Designing a minibinder against a Ras-associating domain

The binder covers an exposed strand of a Ras-associating domain-containing protein from Clupeocephala, along with the helix beside it. A short binder strand pairs with the target's strand, and two binder helices lie alongside.

Target sequence: MELKVWVDGALRVVCGLSQNTSCQDVVISLAQAIGQTGRYVLIMKVRGTERPLVADECPLQQLVQLGQLASEVQFILRRNGSVLRNGPQEEEISAVK

Starting binder, 66 residues: PPSGLPIKVLDASRPAMRAGMRYVRRLRRRGFSAEEIRERGRRWAERNVKSPRDREDIAYYLRALQ

This is the structural model for those sequences.
């Protein structure tokens, strides 16, 4: 199973996923592939609404729950480097080597 | 795990990968099964993709389809 994820305007395809693959595993794999460590948030965007996924959520299970809307979902990887004064930061995932 | 494959991240900005993904999309619209798409995609890559790296990545992408 594959997942399309936008990273800095470039599309990456994450292959080898299962229904039990965690958001943390996806983020770690993406960070390793782009060669950048840091704190990341995986965003699920549907019809203009963005929702950060927490580390133990499974992206493929989230798609199943969306049913027909799954075809409209975009996944976006954002690196925390912005000044966030009142934003949620608990969804950030630390990616190392 | 149902895939049986390790996680691998592929670069969809590469022209060969984009072309392979477009080809797969066309076959899905025609209603081909994942197995039929894998077989046709393998042949397509043999004919159209010169880079060993791109061939390897497209093969991985095809194996991961469901």
């Amino acid at each position: 199973m594959e997942l399309k994820v936008w990273v800095d305007g470039a599309l990456r395809v994450v292959c080898g996923l299962s229904q039990n693959t965690s958001c943390q595993d996806v983020v770690i794999s993406l960070a390793q592939a782009i060669g950048q460590t840091g704190r990341y948030v995986l965003i699920m965007k549907v019809r203009g609404t963005e929702r950060p996924l927490v580390a133990d959520e499974c992206p493929l299970q989230q798609l199943v729950q969306l049913g027909q809307l799954a075809s409209e979902v975009q996944f976006i990887l954002r690196r925390n480097g912005s000044v966030l004064r009142n934003g949620p930061q608990e969804e950030e995932i630390s990616a190392v080597k | 795990p149902p895939s049986g494959l390790p996680i691998k991240v592929l670069d969809a900005s590469r022209p060969a990968m984009r072309a392979g993904m477009r080809y797969v999309r066309r076959l899905r619209r025609r209603g081909f099964s994942a197995e039929e798409i894998r077989e046709r995609g393998r042949r397509w890559a043999e004919r159209n993709v010169k880079s060993p790296r791109d061939r390897e990545d497209i093969a991985y992408y095809l194996r991961a389809l469901q």

All structures and outcomes here come from computational prediction, and none has been tested by experiment. Each variant carries substitutions in the binder and is compared with the incumbent, the best design so far.

What does S3→K + K8→L do? The binder's S3 hydrogen-bonds to the backbone of target G16, while its K8 pairs backbone to backbone with target C15. The variant is predicted to bind far more weakly. L8 keeps the pairing, but K3 finds no lasting contact, so losing the serine's hydrogen bond may be part of the cost.

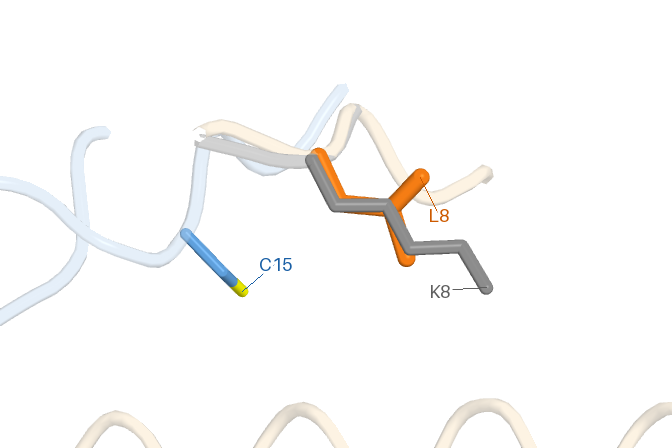
K8→L beside target C15, with the old side chain in gray, the new one in orange and the target in blue. Here and below, any dashes link polar atoms that lie close in one sampled model; the description keeps to bonds found in a majority of the models.

How does P6→S + A12→M fare? Binder P6 grazes target C15 and G16, and binder A12 rests on target L11 and bonds to its backbone. This pair is predicted to be very damaging. M12 also reaches target V13, while binder Y61 loses target V13 and E2. The methionine may crowd its surroundings, or the loop may miss proline's rigidity.

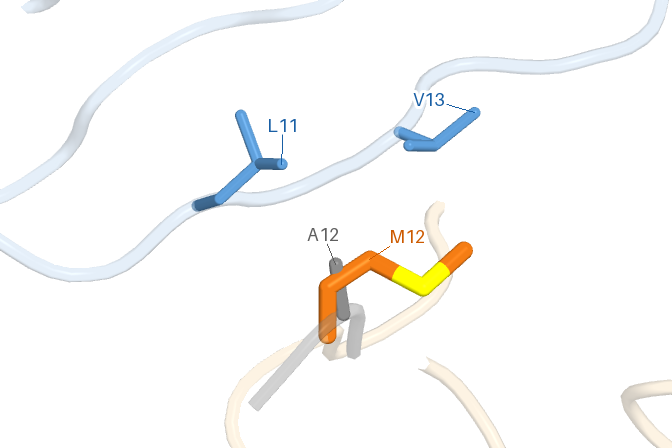
A12→M with target L11 and V13.

What if two leucines shrink, in L5→V + L10→V? Binder L5 only brushes target G16; binder L10 pairs with the backbone of target V13 and lies against C15. The change is predicted to diminish binding sharply. V10 keeps both contacts and adds side-chain contact with target V13, and V5 still brushes G16, so the contacts offer no explanation.

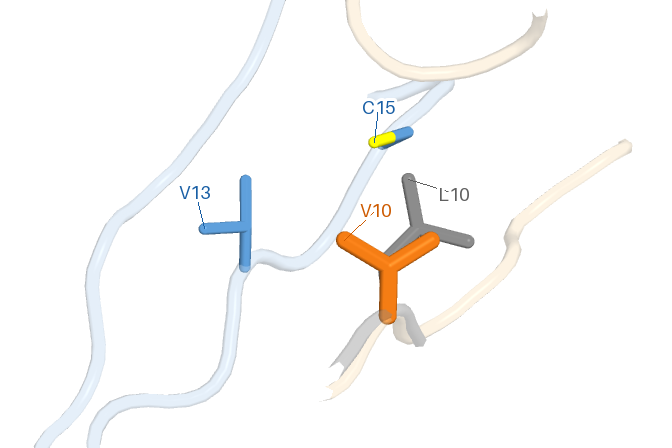
L10→V with target V13 and C15.

What follows from V9→I + R28→I? Binder V9 sits between the target's strand and helix, among R12, V14, S29, L30 and A33, and binder R28 forms a salt bridge with target E2. The substitutions are predicted to destabilize the complex greatly. I9 touches the same residues, while I28 gives up the bridge. Either the lost charge pair or extra bulk in a snug pocket could be responsible.

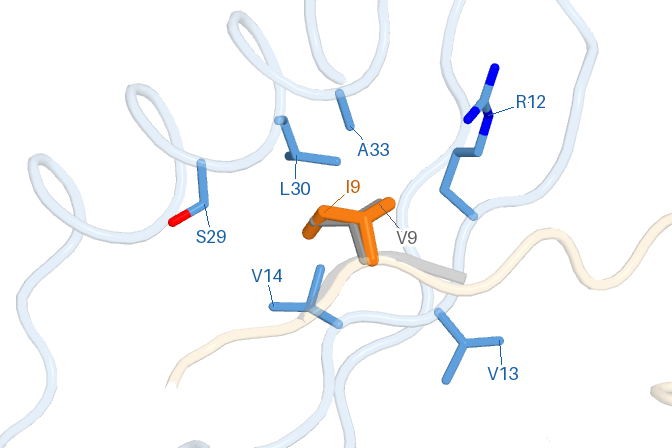
V9→I among target R12, V13, V14, S29, L30 and A33.

How does the loop respond to S3→Y + P6→N? Binder S3 bonds to target G16, and binder P6 skims target C15 and G16. Much weaker binding is predicted. Y3 makes no steady contact and N6 remains peripheral, so the loop plausibly gives up a hydrogen bond and some stiffness for nothing in return.

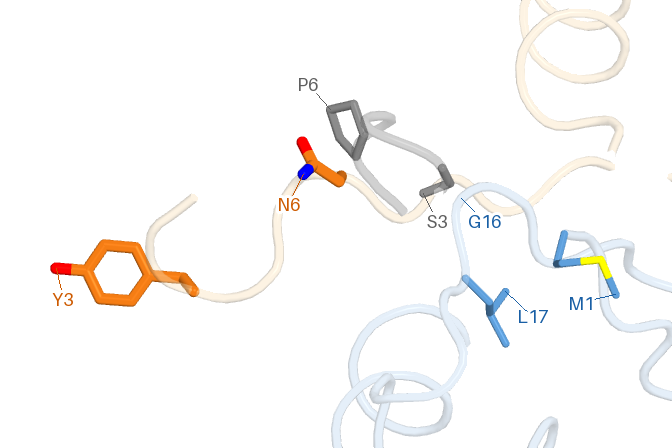
S3→Y and P6→N near target M1, G16 and L17.

What about V9→L + R28→L? Again, binder V9 occupies the pocket beside the target's helix and binder R28 pairs with target E2. This is expected to hurt badly, and the binder can no longer be placed with confidence. Leucine branches farther from the backbone than valine and may not fit, though the arginine disappears at the same time.

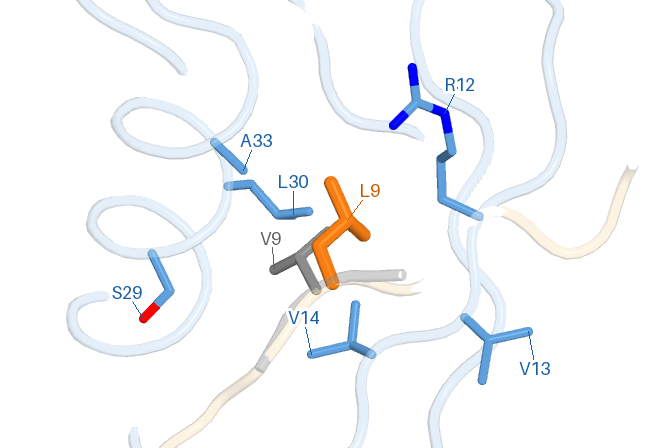
V9→L with target R12, V13, V14, S29, L30 and A33.

Where does I7→M + L65→Q lead? Binder I7 leans on target L17, and binder L65 hardly reaches target E2. The variant is predicted to bind more tightly and becomes the incumbent. M7 spreads across target V14, G16, T21 and D25, while Q65 has no steady partner. Binder Y60 gains a hydrogen bond to the backbone of target C15, and binder R28 loses its bridge to target E2, which therefore seems dispensable. Flexible methionine probably follows this surface better than branched isoleucine, although its effect is not isolated.

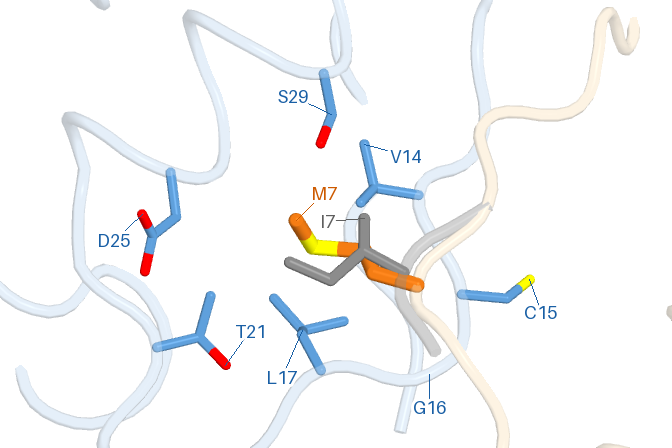
I7→M with target V14, C15, G16, L17, T21, D25 and S29.

With M7 and Q65 in place, what does L10→M + D11→Y do? Binder L10 pairs with target V13 and touches C15; binder D11 lies against target R12. The pair is predicted to be highly damaging. M10 adds packing on target V13 and Y11 hydrogen-bonds to target R12, but binder Y60 loses its bond to target C15, and binder R25 comes near target K4. That meeting of positive charges, and the removal of an acid beside an arginine, may outweigh the gains.

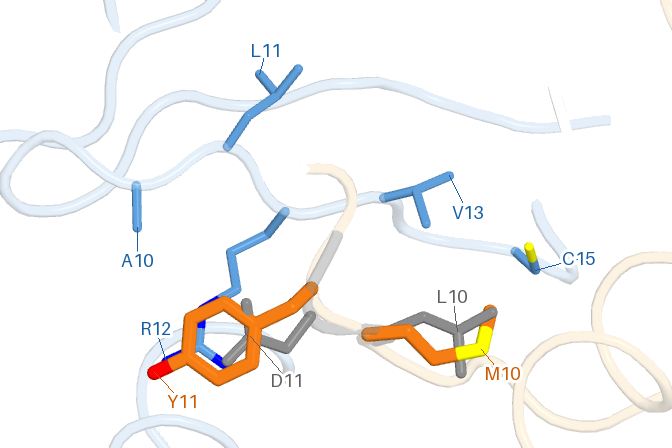
L10→M and D11→Y with target A10, L11, R12, V13 and C15.

What comes of L10→S + A12→V? Binder L10 covers target C15 and pairs with V13, and binder A12 rests on target L11. The predicted result is a strongly destabilized complex. S10 keeps only its backbone bond, V12 extends to target R12 and V13, and binder Y60 again loses its bond to target C15. Serine is probably too short to cover the strand, and valine may be too bulky at position 12.

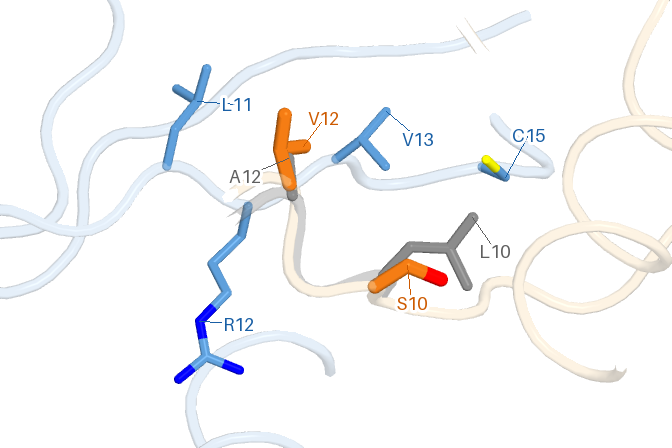
L10→S and A12→V with target L11, R12, V13 and C15.

How do the aromatic rings of M7→F + V9→Y fare? Binder M7 lies across target V14, G16, T21 and D25, and binder V9 fills the adjoining pocket. They are predicted to diminish binding severely, and no reliable arrangement of the complex emerges. Two rigid rings likely need more room than the groove between the target's strand and helix allows.

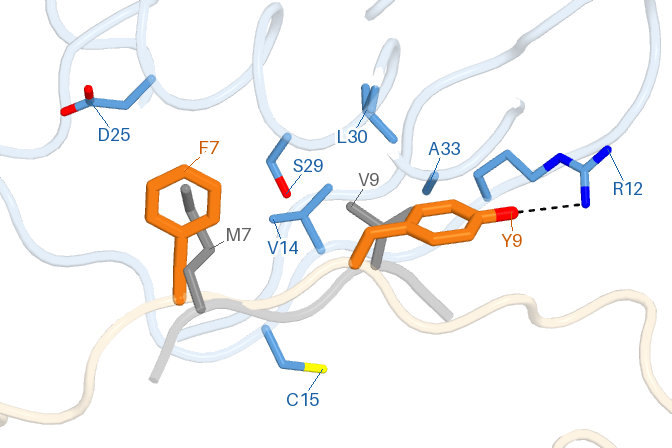
M7→F and V9→Y with target R12, V14, C15, D25, S29, L30 and A33.

What happens with L10→R + Y61→L? Binder L10 and Y61 both touch target C15, and L10 also pairs with target V13. The combination is predicted to boost binding, making this the new incumbent. R10 keeps the backbone bond, lies along target V13 and C15, and forms a salt bridge with target E2, despite the nearby positive charge of target K4. The binder shifts: its L61 meets target W6, its M17 meets W6 and L11, and its Y60 leaves C15 for a site around target K4 and Q74. Arginine seems to supply both a nonpolar stem and a charged tip, while the smaller leucine may allow the helix to resettle. The two effects cannot be separated.

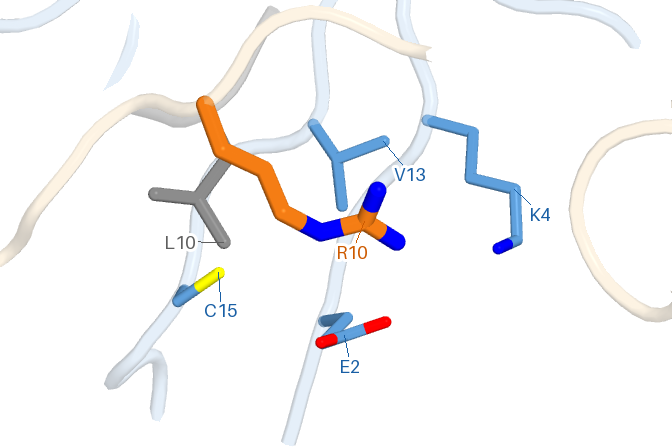
L10→R with target E2, K4, V13 and C15.

Now that R10 and L61 are carried forward, what does A12→S + Y60→M do? Binder A12 sits on target L11. Binder Y60 packs against target K4, W6, L11 and Q74 and hydrogen-bonds to the backbones of target K4 and F75. The variant is predicted to bind much more weakly, with its position on the target uncertain. Methionine has neither ring nor hydroxyl, and serine puts a polar group by a leucine; both could contribute.

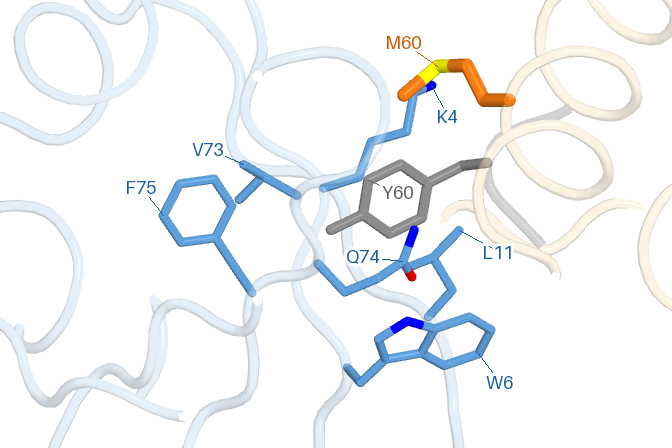
Y60→M overlaid on the incumbent's pose, with target K4, W6, L11, V73, Q74 and F75.

What is the effect of P2→N + E56→K? Binder P2 has no regular contact, and binder E56 lies near the like charge of target E2. The pair is expected to hurt, so the incumbent stays. N2 remains free, K56 makes a backbone hydrogen bond with target K4, and binder D57 loses contact with target L11. Reversing the charge may simply exchange one repulsion for another, since target K4 is positive.

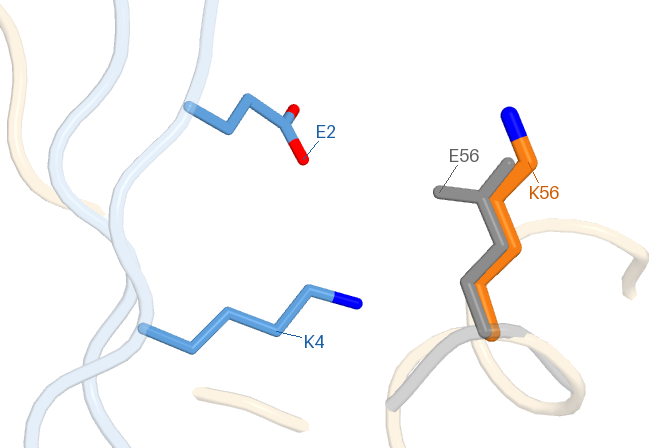
E56→K with target E2 and K4.

How does Y60→D + L61→M turn out? Binder Y60 spans the site from target K4 to F75, and binder L61 rests on target W6. A severe loss of binding is predicted, and the model finds no convincing placement. Short, charged aspartate is unlikely to reproduce tyrosine's reach or packing, and the share due to M61 is unknown.

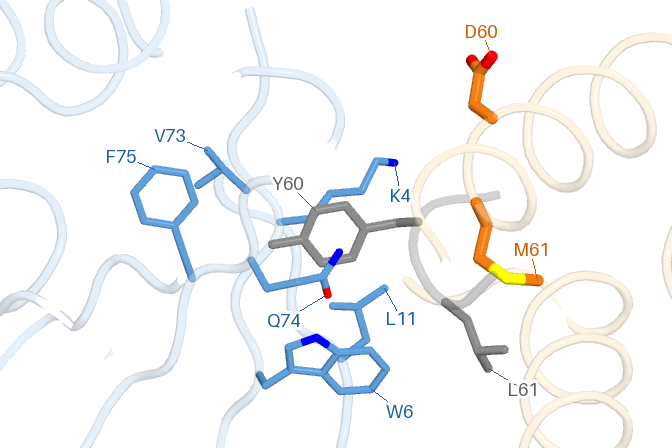
Y60→D and L61→M overlaid on the incumbent's pose, with target K4, W6, L11, V73, Q74 and F75.

What does S3→N + P6→L bring? Binder S3 now only grazes target T21, and binder P6 skims target C15 and G16. This is predicted to destabilize the complex substantially. N3 makes no steady contact and L6 stays marginal. Binder E56 gains a salt bridge to target K4, but the bridges from binder R10 to target E2 and from binder D11 to target R12 vanish. The loop may help position the strand despite touching so little itself.

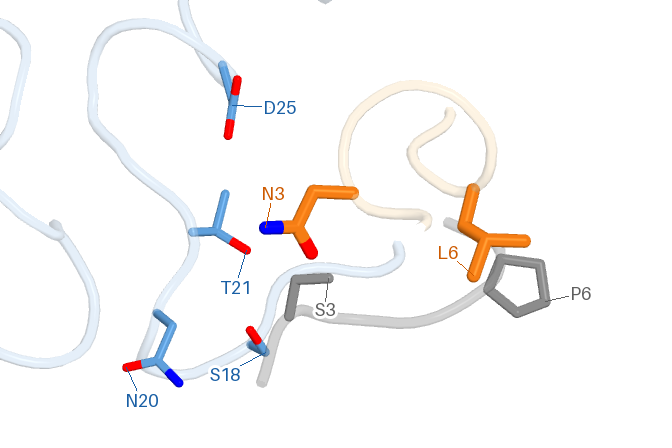
S3→N and P6→L near target S18, N20, T21 and D25, with the earlier binder overlaid on the new pose.

What about P2→F + K8→R? Binder P2 is clear of the target, and binder K8 pairs with the backbone of target C15. The predicted damage is large. F2 stays unengaged and R8 keeps the pairing, yet the binder shifts and its M17 leaves target W6 and L11. Losing that nonpolar contact may matter, but why the shift occurs is unclear.

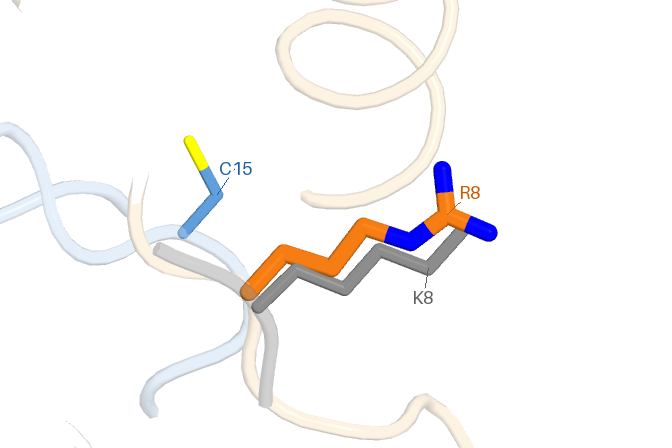
K8→R beside target C15.

How do the conservative substitutions K8→R + Y60→F fare? Binder K8 pairs with target C15, and binder Y60 both packs into its site and bonds to the backbones of target K4 and F75. Binding is predicted to be far weaker. R8 adds packing on target C15. F60 still touches target K4, L11 and Q74, but loses W6 and the hydrogen bonds, and binder R63 loses its bond to target S71. This suggests the hydroxyl matters, although R8 also appears in the preceding variant and may share the blame.

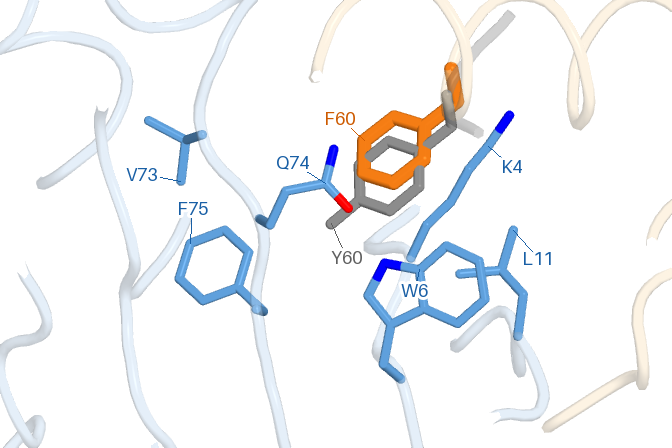
Y60→F with target K4, W6, L11, V73, Q74 and F75.

The best design overall carries I7→M + L10→R + Y61→L + L65→Q. It is predicted to bind more tightly than the starting binder, through a confidently modelled interface.

Final binder: PPSGLPMKVRDASRPAMRAGMRYVRRLRRRGFSAEEIRERGRRWAERNVKSPRDREDIAYLLRAQQ

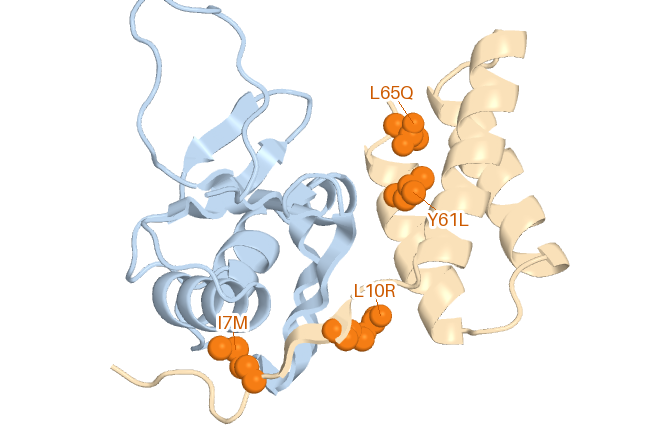
The final complex, with the target pale blue, the binder pale orange and the side chains that differ from the start as orange spheres.

The predictions favor a binder whose positions 8, 10 and 12 pair with the backbone of target C15, V13 and L11. Along that stretch they favor flexible methionine at binder position 7, compact valine at 9 for the pocket by target L30 and A33, arginine at 10 to reach target E2, aspartate at 11 opposite target R12, and small alanine at 12. On the binder's helices, they favor tyrosine at 60 for both packing and hydrogen bonding, nonpolar M17 and L61 against target W6, and D57 opposite target K4.

Since every substitution comes paired with another, the cautions are inferences. The predictions argue against added bulk at binder positions 9 and 12, an aromatic ring at 7, replacing Y60 or K8, and disturbing the loop's serine and prolines, even where they scarcely touch the target.